The target is a bacterial RelE/ParE family toxin: MKPLSFHPEIAIDIKGSYNWYEKQLEGLGKEFLYELENGFEAIQNFPNAWANYQYDFKRYILNKFPFSIIYKESNEEIFIIVVMHNSRKPNYWADRII

The starting binder is a nanobody, numbered sequentially along its chain: EVQLVESGGGLVQPGGSLRLSCAASGFTSSTFVMSWVRQAPGKGLEWVATILTQIDFTDYVDSVKGRFTISRDNAKKSLYLQMNSLRAEDTAVYYCAKPPRPGAPLSFDYRGQGTLVTVSS

In silico complex, binder last:
């Protein structure tokens, strides 16, 4: 399995969503983190199985939450660029692309 | 195979401090969420704190906020819990674990043998 790497702004993406879910129901944010872990593991195991997205990135859609993990595989790693709500515009994270 | 070994427990007076350690081996890069949980005598497991291994994020149960600090050292593959201002109700066996979800398959079953913290006069 190739290692994951994370854009620095992923912390903000996750914290905002986690806090929102904890406000809705105590423990729901923890469920969100668990579903993200399942998604990262699925991407590591099957990096080519998920839908193509923009800019040669791929999109993994979480099963239990309306969020997506956007990533790109290289020879050395799998880069996670954003954790985004499915209703967001697909290019608001374009400035993270190098 | 993932193995977790907790240490640093002991007997301490109310108001005292302890630092718990969790040495992890067999970690894979897919291990993302780590937690401390505790079990008081005769009670069920209680979630205490959570940290993400690769992202700057922590959260705590309300009863320990401001007193406990979870941290990690990825190079040493270690997880820590700094416990300050200890109270009698903090007496428990403390475990490091993957997320404490009731009914979660393998994630919850990955915990160590625990380390006993006793807060008593």
């Amino acid at each position: 399995m190739k290692p994951l790497s994370f854009h620095p702004e992923i912390a903000i993406d996750i914290k905002g969503s986690y806090n929102w879910y904890e406000k809705q129901l105590e423990g729901l944010g923890k469920e969100f983190l668990y579903e993200l872990e399942n998604g990262f593991e699925a991407i590591q195991n099957f990096p080519n199985a998920w839908a193509n997205y923009q800019y040669d990135f791929k999109r993994y859609i979480l099963n239990k939450f309306p969020f997506s993990i956007i990533y790109k595989e290289s020879n050395e790693e799998i880069f996670i660029i954003v954790v985004m709500h499915n209703s967001r515009k697909p290019n608001y994270w374009a400035d993270r692309i190098i | 195979e993932v193995q977790l070994v907790e240490s640093g427990g002991g007997l301490v007076q109310p108001g005292g401090s302890l630092r718990l350690s969790c040495a992890a081996s067999g970690f894979t890069s897919s291990t993302f969420v780590m937690s401390w949980v505790r079990q008081a005598p005769g009670k069920g497991l209680e979630w205490v704190a959570t940290i993400l291994t690769q992202i700057d994020f922590t959260d705590y149960v309300d009863s320990v906020k401001g007193r406990f600090t979870i941290s990690r050292d990825n190079a040493k593959k270690s997880l820590y819990l700094q416990m300050n201002s200890l109270r009698a109700e903090d007496t428990a066996v403390y475990y490091c674990a993957k997320p404490p979800r009731p009914g979660a398959p393998l994630s919850f079953d990955y915990r160590g043998q625990g380390t006993l913290v006793t807060v008593s006069s």

All structures and binding changes here are computational predictions, not laboratory measurements.

Q: Binder F32 in CDR1 touches target F6, E37 and F40, while F57 in CDR2 lies against target K15, Y18 and L33. Would dropping F32N/F57D from the panel mean missing a better binder?

A: No, predicted binding declines sharply. The variant cannot be placed reliably on the target, probably because small polar side chains cannot cover the hydrophobic surface as the rings do.

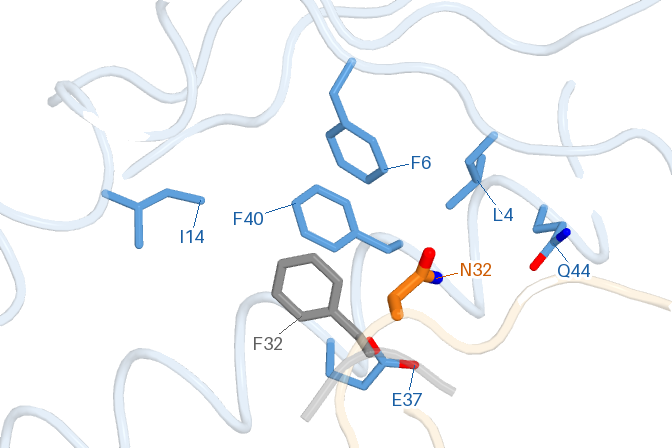
F32N near target F6, E37 and F40, with the old side chain gray, the new one orange and target residues blue. Throughout, dashed lines are the polar contacts of just the one model drawn; the description keeps to bonds found in a majority of the models.

Q: Binder F32 packs against target F6, E37 and F40, and P100 in CDR3 has no steady partner. Is predicted binding stronger or weaker with F32L/P100V?

A: Stronger, and this becomes the parent sequence. L32 retains target E37 and F40, and the V100 backbone hydrogen-bonds to target Y34. Unlike proline, valine has a backbone NH and some flexibility, which may help, though neither substitution is tested alone.

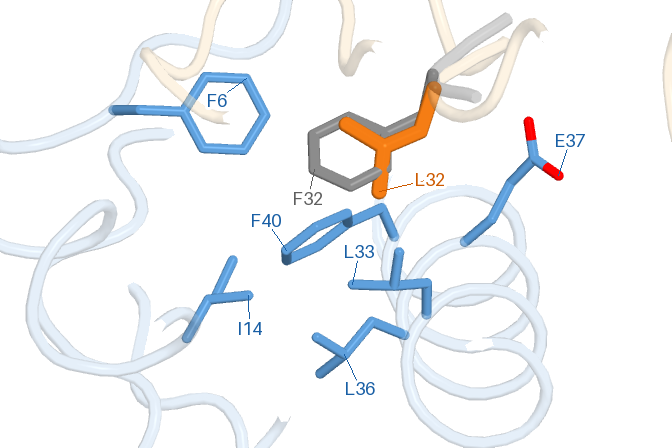
F32L beside target F6, E37 and F40.

Q: Binder D59 in CDR2 hydrogen-bonds to target Y18, while L106 in CDR3 makes no lasting contact. Does D59L/L106F leave binding unchanged?

A: No, modelled binding falls steeply. F106 reaches target G27 and K30, and L59 still touches Y18. Leucine cannot make the hydrogen bond, however, which may outweigh the added packing.

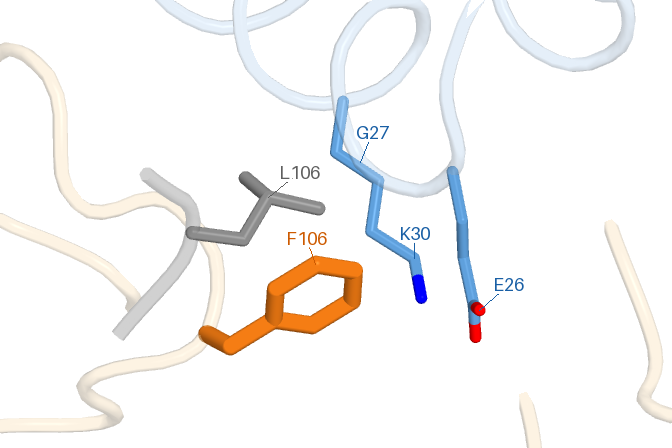
L106F near target E26, G27 and K30, with the old binder overlaid on the new pose.

Q: Binder S29 in CDR1 hydrogen-bonds to target Q44, and Q54 in CDR2 rests on target F6. Is S29N/Q54L predicted to improve on the parent sequence?

A: No, it is a large step backward. N29 only grazes target E41, L54 stays on F6, and binder F57 loses target I14. The missing hydrogen bond or disturbed CDR2 packing could be responsible.

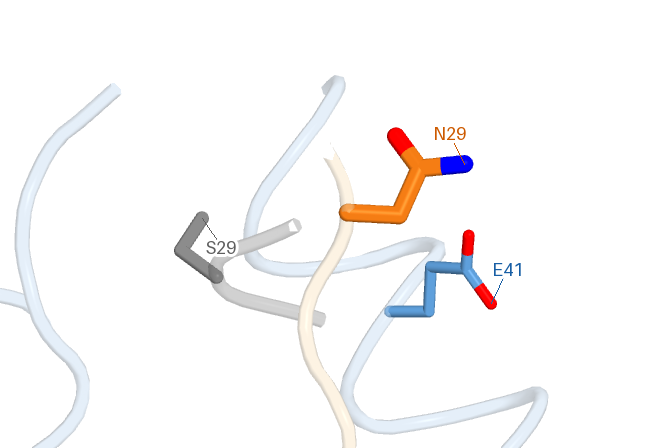
S29N near target E41, with the old binder overlaid on the new pose.

Q: In CDR2, binder Q54 meets target F6, and I55 covers target F6, I10, A11 and I14. How does Q54N/I55V alter recognition?

A: Predicted recognition worsens. Both shorter side chains still reach F6, but target I14 loses contact with binder positions 55 and 57. Looser packing is a plausible cause, though it cannot be pinned on either substitution.

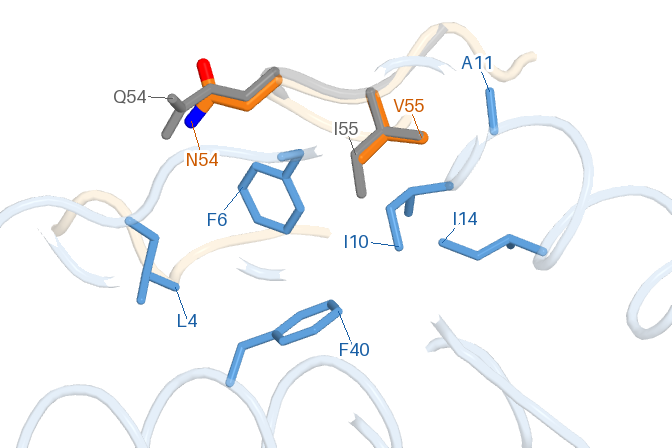
Q54N/I55V beside target F6, I10, A11 and I14.

Q: Binder F57 contacts target I14, K15, Y18 and L33, whereas L106 has no regular partner. Does F57M/L106W give better affinity than the parent sequence?

A: No, much poorer affinity is predicted. W106 touches target G27, but M57 loses I14. Flexible methionine probably fills this site less well than a flat ring.

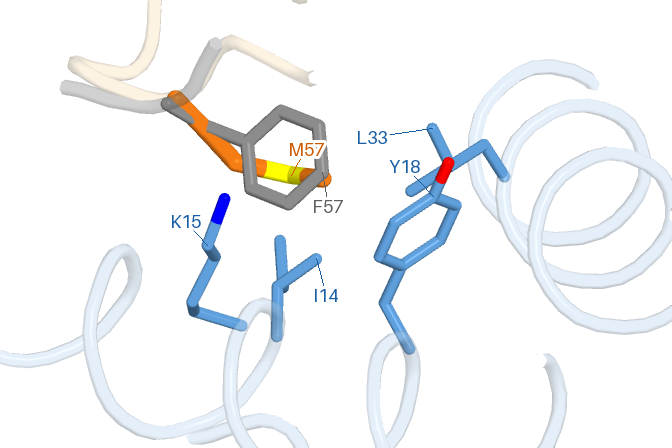
F57M among target I14, K15, Y18 and L33.

Q: Binder V33 in CDR1 touches target L33 and makes a backbone hydrogen bond to E37, while F57 spans target I14, K15, Y18 and L33. Would discarding V33D/F57M cost us a better binder?

A: No, computed binding is far weaker. No dependable pose emerges. Besides removing the ring, the variant puts a carboxylate near hydrophobic L33 and acidic E37 on the target, probably an unfavorable setting.

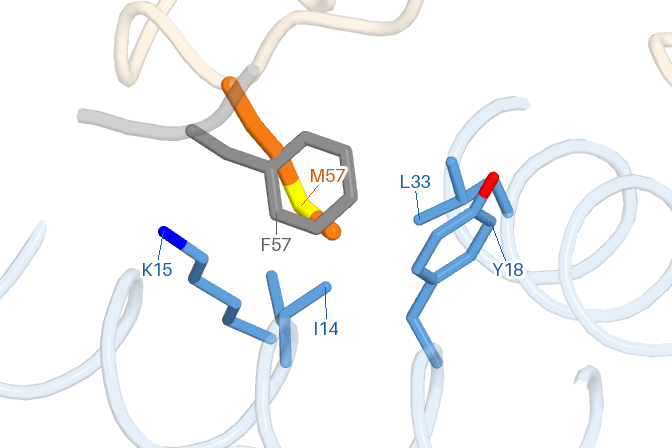
F57M with target I14, K15, Y18 and L33.

Q: Binder S30 in CDR1 touches target E41 and makes a backbone hydrogen bond to Q44, while D56 in CDR2 brushes target A11. Is S30N/D56V expected to bind more strongly or more weakly?

A: Much more weakly. Its position on the target is too uncertain for contacts to explain why.

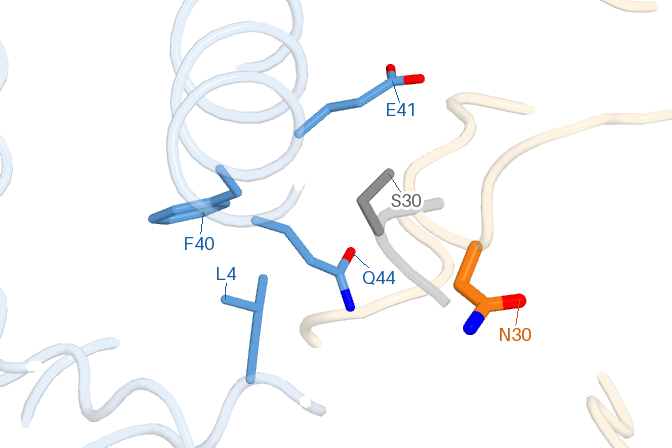
S30N near target F40, E41 and Q44.

Q: Binder I55 covers target F6, I10, A11 and I14, and P99 in CDR3 just reaches target Y34. Does I55V/P99R leave binding unchanged?

A: No, predicted binding goes up, and both substitutions are carried forward. V55 gives up I14, but R99 lies against Y34 and forms a salt bridge with target E31. Arginine plausibly suits this acidic helix, although its effect is not isolated.

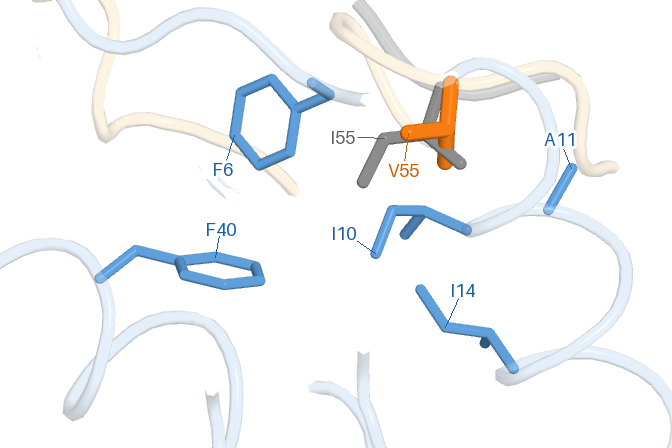
I55V beside target F6, I10, A11 and I14.

Q: Binder Q54 rests on target F6. Is Q54I predicted to be an improvement?

A: No, it is a major setback. I54 retains F6 and binder R99 gains polar contacts, but binder S30, V33 and L52 each lose some packing. With leucine and asparagine also appearing in poorer variants, glutamine's combination of length and polarity may matter.

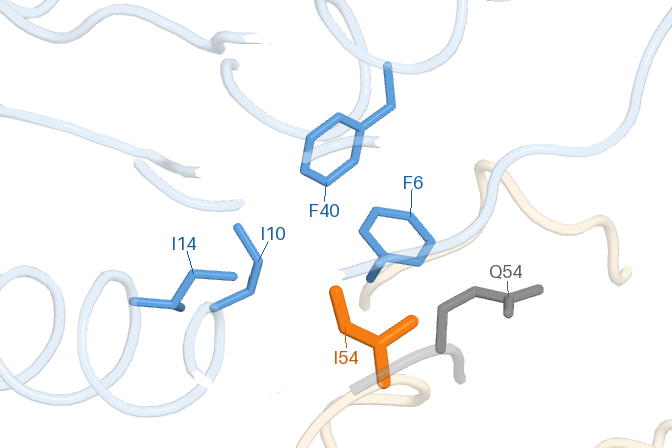
Q54I near target F6, I10, I14 and F40.

Q: Binder T58 in CDR2 makes a backbone hydrogen bond to target K15, and P102 in CDR3 touches target Y34. How does T58N/P102Y affect recognition?

A: Modelled recognition is about the same, so the parent sequence stays. Y102 meets target E26, G27 and K30, while N58 loses the hydrogen bond and binder F57 loses some packing. Gains and losses may cancel.

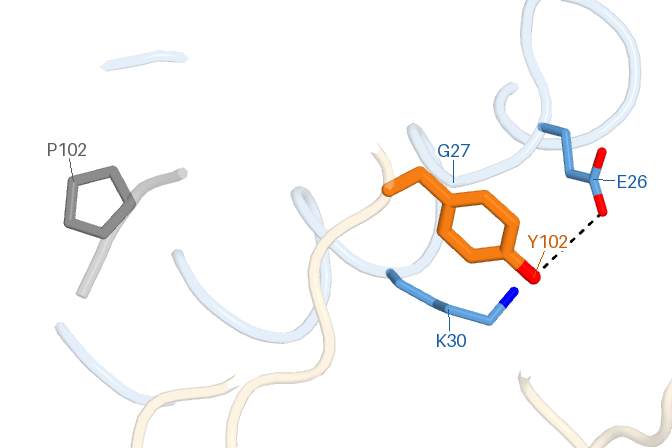
P102Y near target E26, G27 and K30, with the old binder overlaid on the new pose.

Q: Binder T28 in CDR1 grazes target Q44, and R99 engages target E31 and Y34. Does T28A/R99Y give better affinity?

A: No, predicted affinity is poorer. A28 has no steady contact, and Y99 lies against target K30 and Y34 without a salt bridge. Packing probably cannot replace the positive charge.

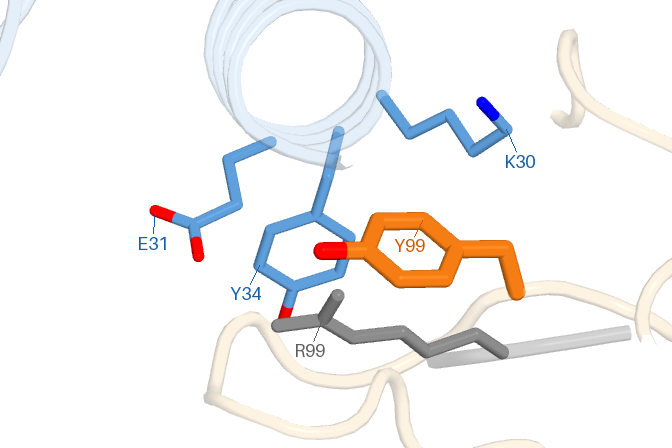
R99Y beside target K30, E31 and Y34.

Q: Binder T31 in CDR1 only skims target E37. Would leaving out T31L mean missing a better binder?

A: Yes, it is predicted to bind better and becomes the parent sequence. The leucine also hardly touches E37, so its own contacts do not explain the gain. The effect may be indirect: binder R99 now engages target E37 and N38, and binder R101 pairs with target E31.

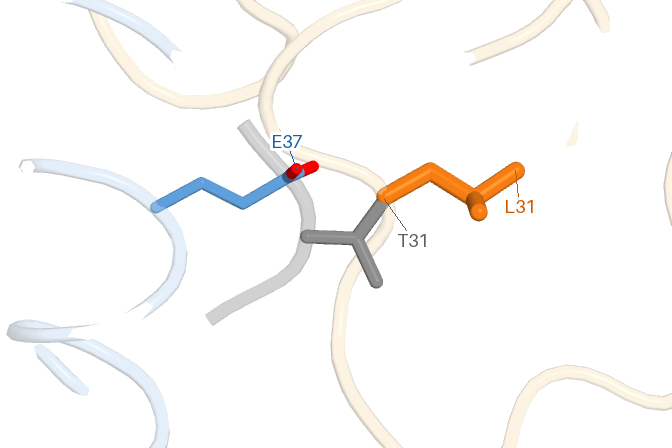
T31L near target E37.

Q: Binder V33 sits against target L33, Y34 and E37. Which word fits the predicted binding of V33L, stronger or weaker?

A: Weaker. Leucine keeps those neighbors, but binder K98 loses its salt bridge to E37, and binder V100 its hydrogen bond to Y34. The extra bulk may displace CDR3.

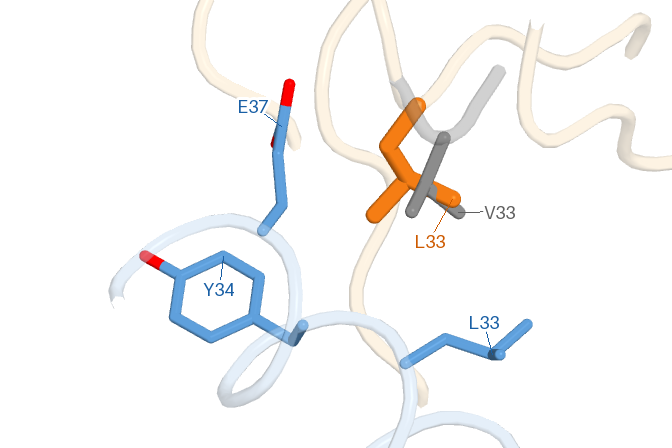
V33L against target L33, Y34 and E37.

Q: Binder F57 touches target I14, K15, Y18 and L33, and T58 has a backbone hydrogen bond to K15. Does F57L/T58S leave binding as it is?

A: No, computed binding drops greatly. L57 misses target L33, S58 loses the hydrogen bond, and binder D59 gains a salt bridge to target K30 but nears acidic E22. Again, the aromatic ring seems hard to replace.

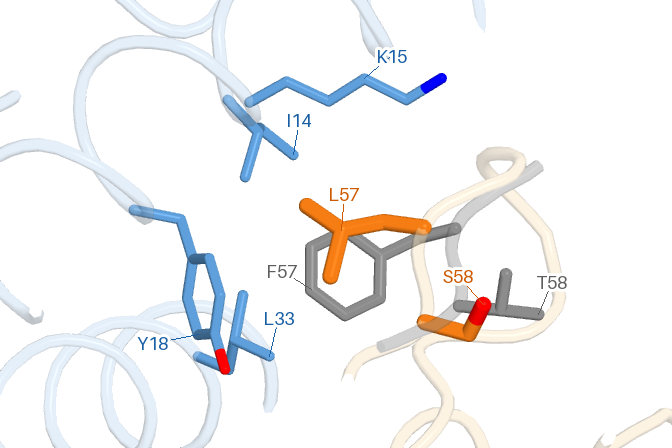
F57L/T58S beside target I14, K15, Y18 and L33.

Q: Binder L32 now only brushes target E37, and V55 covers target F6, I10 and A11. Is L32R/V55F predicted to improve on the parent sequence?

A: No, it is a step backward. R32 packs against E37 with a backbone hydrogen bond, and F55 adds target I14 and F40. Yet binder L52 and T58 lose contacts, suggesting that the larger residues crowd the interface.

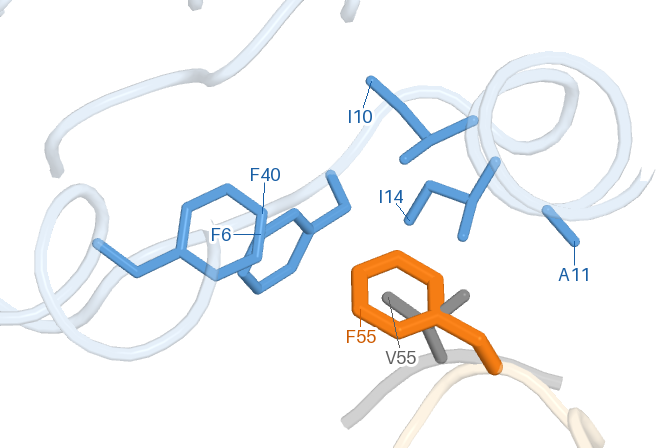
V55F among target F6, I10, A11, I14 and F40.

Q: Binder D56 grazes target A11, and R99 engages target Y34, E37 and N38. How does D56N/R99P change recognition?

A: Predicted recognition worsens markedly. N56 remains peripheral, P99 scarcely reaches Y34, and the binder shifts. Losing arginine's salt bridge and hydrogen bond is a likely contributor.

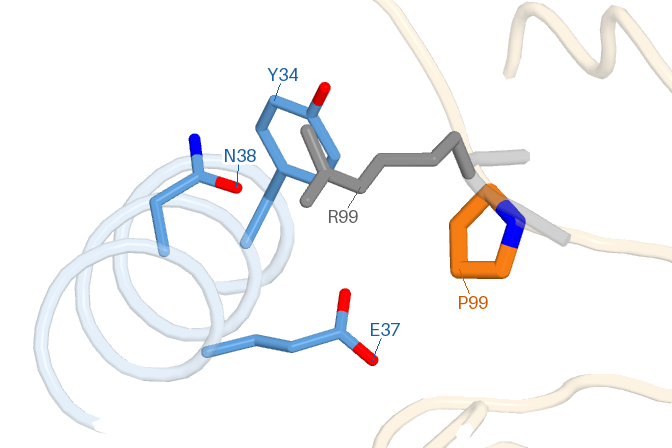
R99P near target Y34, E37 and N38.

Q: Binder R101 in CDR3 touches target Y34 and forms a salt bridge with target E31. Does R101D give better affinity?

A: No, expected affinity is poorer. D101 has no stable contact, and binder R99 loses its bridge to target E37. The acidic helix probably repels aspartate.

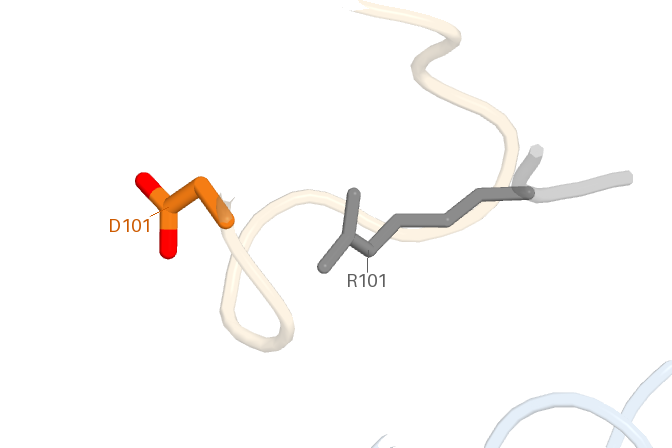
R101D, with the old binder overlaid on the new pose.

The best variant overall carries T31L/F32L/I55V/P99R/P100V and is predicted to bind far better than the starting nanobody: EVQLVESGGGLVQPGGSLRLSCAASGFTSSLLVMSWVRQAPGKGLEWVATILTQVDFTDYVDSVKGRFTISRDNAKKSLYLQMNSLRAEDTAVYYCAKRVRPGAPLSFDYRGQGTLVTVSS

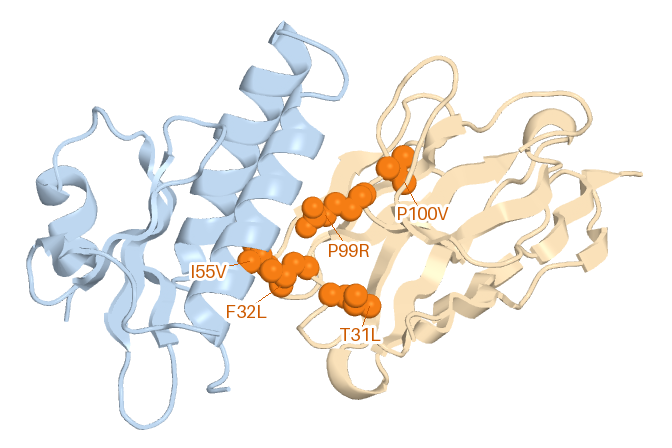
The final complex, with the target pale blue, the binder pale orange and side chains that differ from the start as orange spheres.

The predictions favor a binder whose CDR2 fits closely over the target's hydrophobic F6, I10, A11, I14 and L33. That means aliphatic residues at binder positions 52 and 55, glutamine at 54 and phenylalanine at 57, with T58 and D59 hydrogen-bonding to target K15 and Y18.

Along the target helix bearing E31, Y34 and E37, they favor positive side chains at binder positions 98, 99 and 101, a backbone hydrogen bond from 100 and a compact valine at 33. Leucine at binder position 31 also helps, for unclear reasons. They disfavor acidic residues facing that helix, losing the ring at 57, and extra bulk at 33 or perhaps 55 that disturbs neighboring contacts.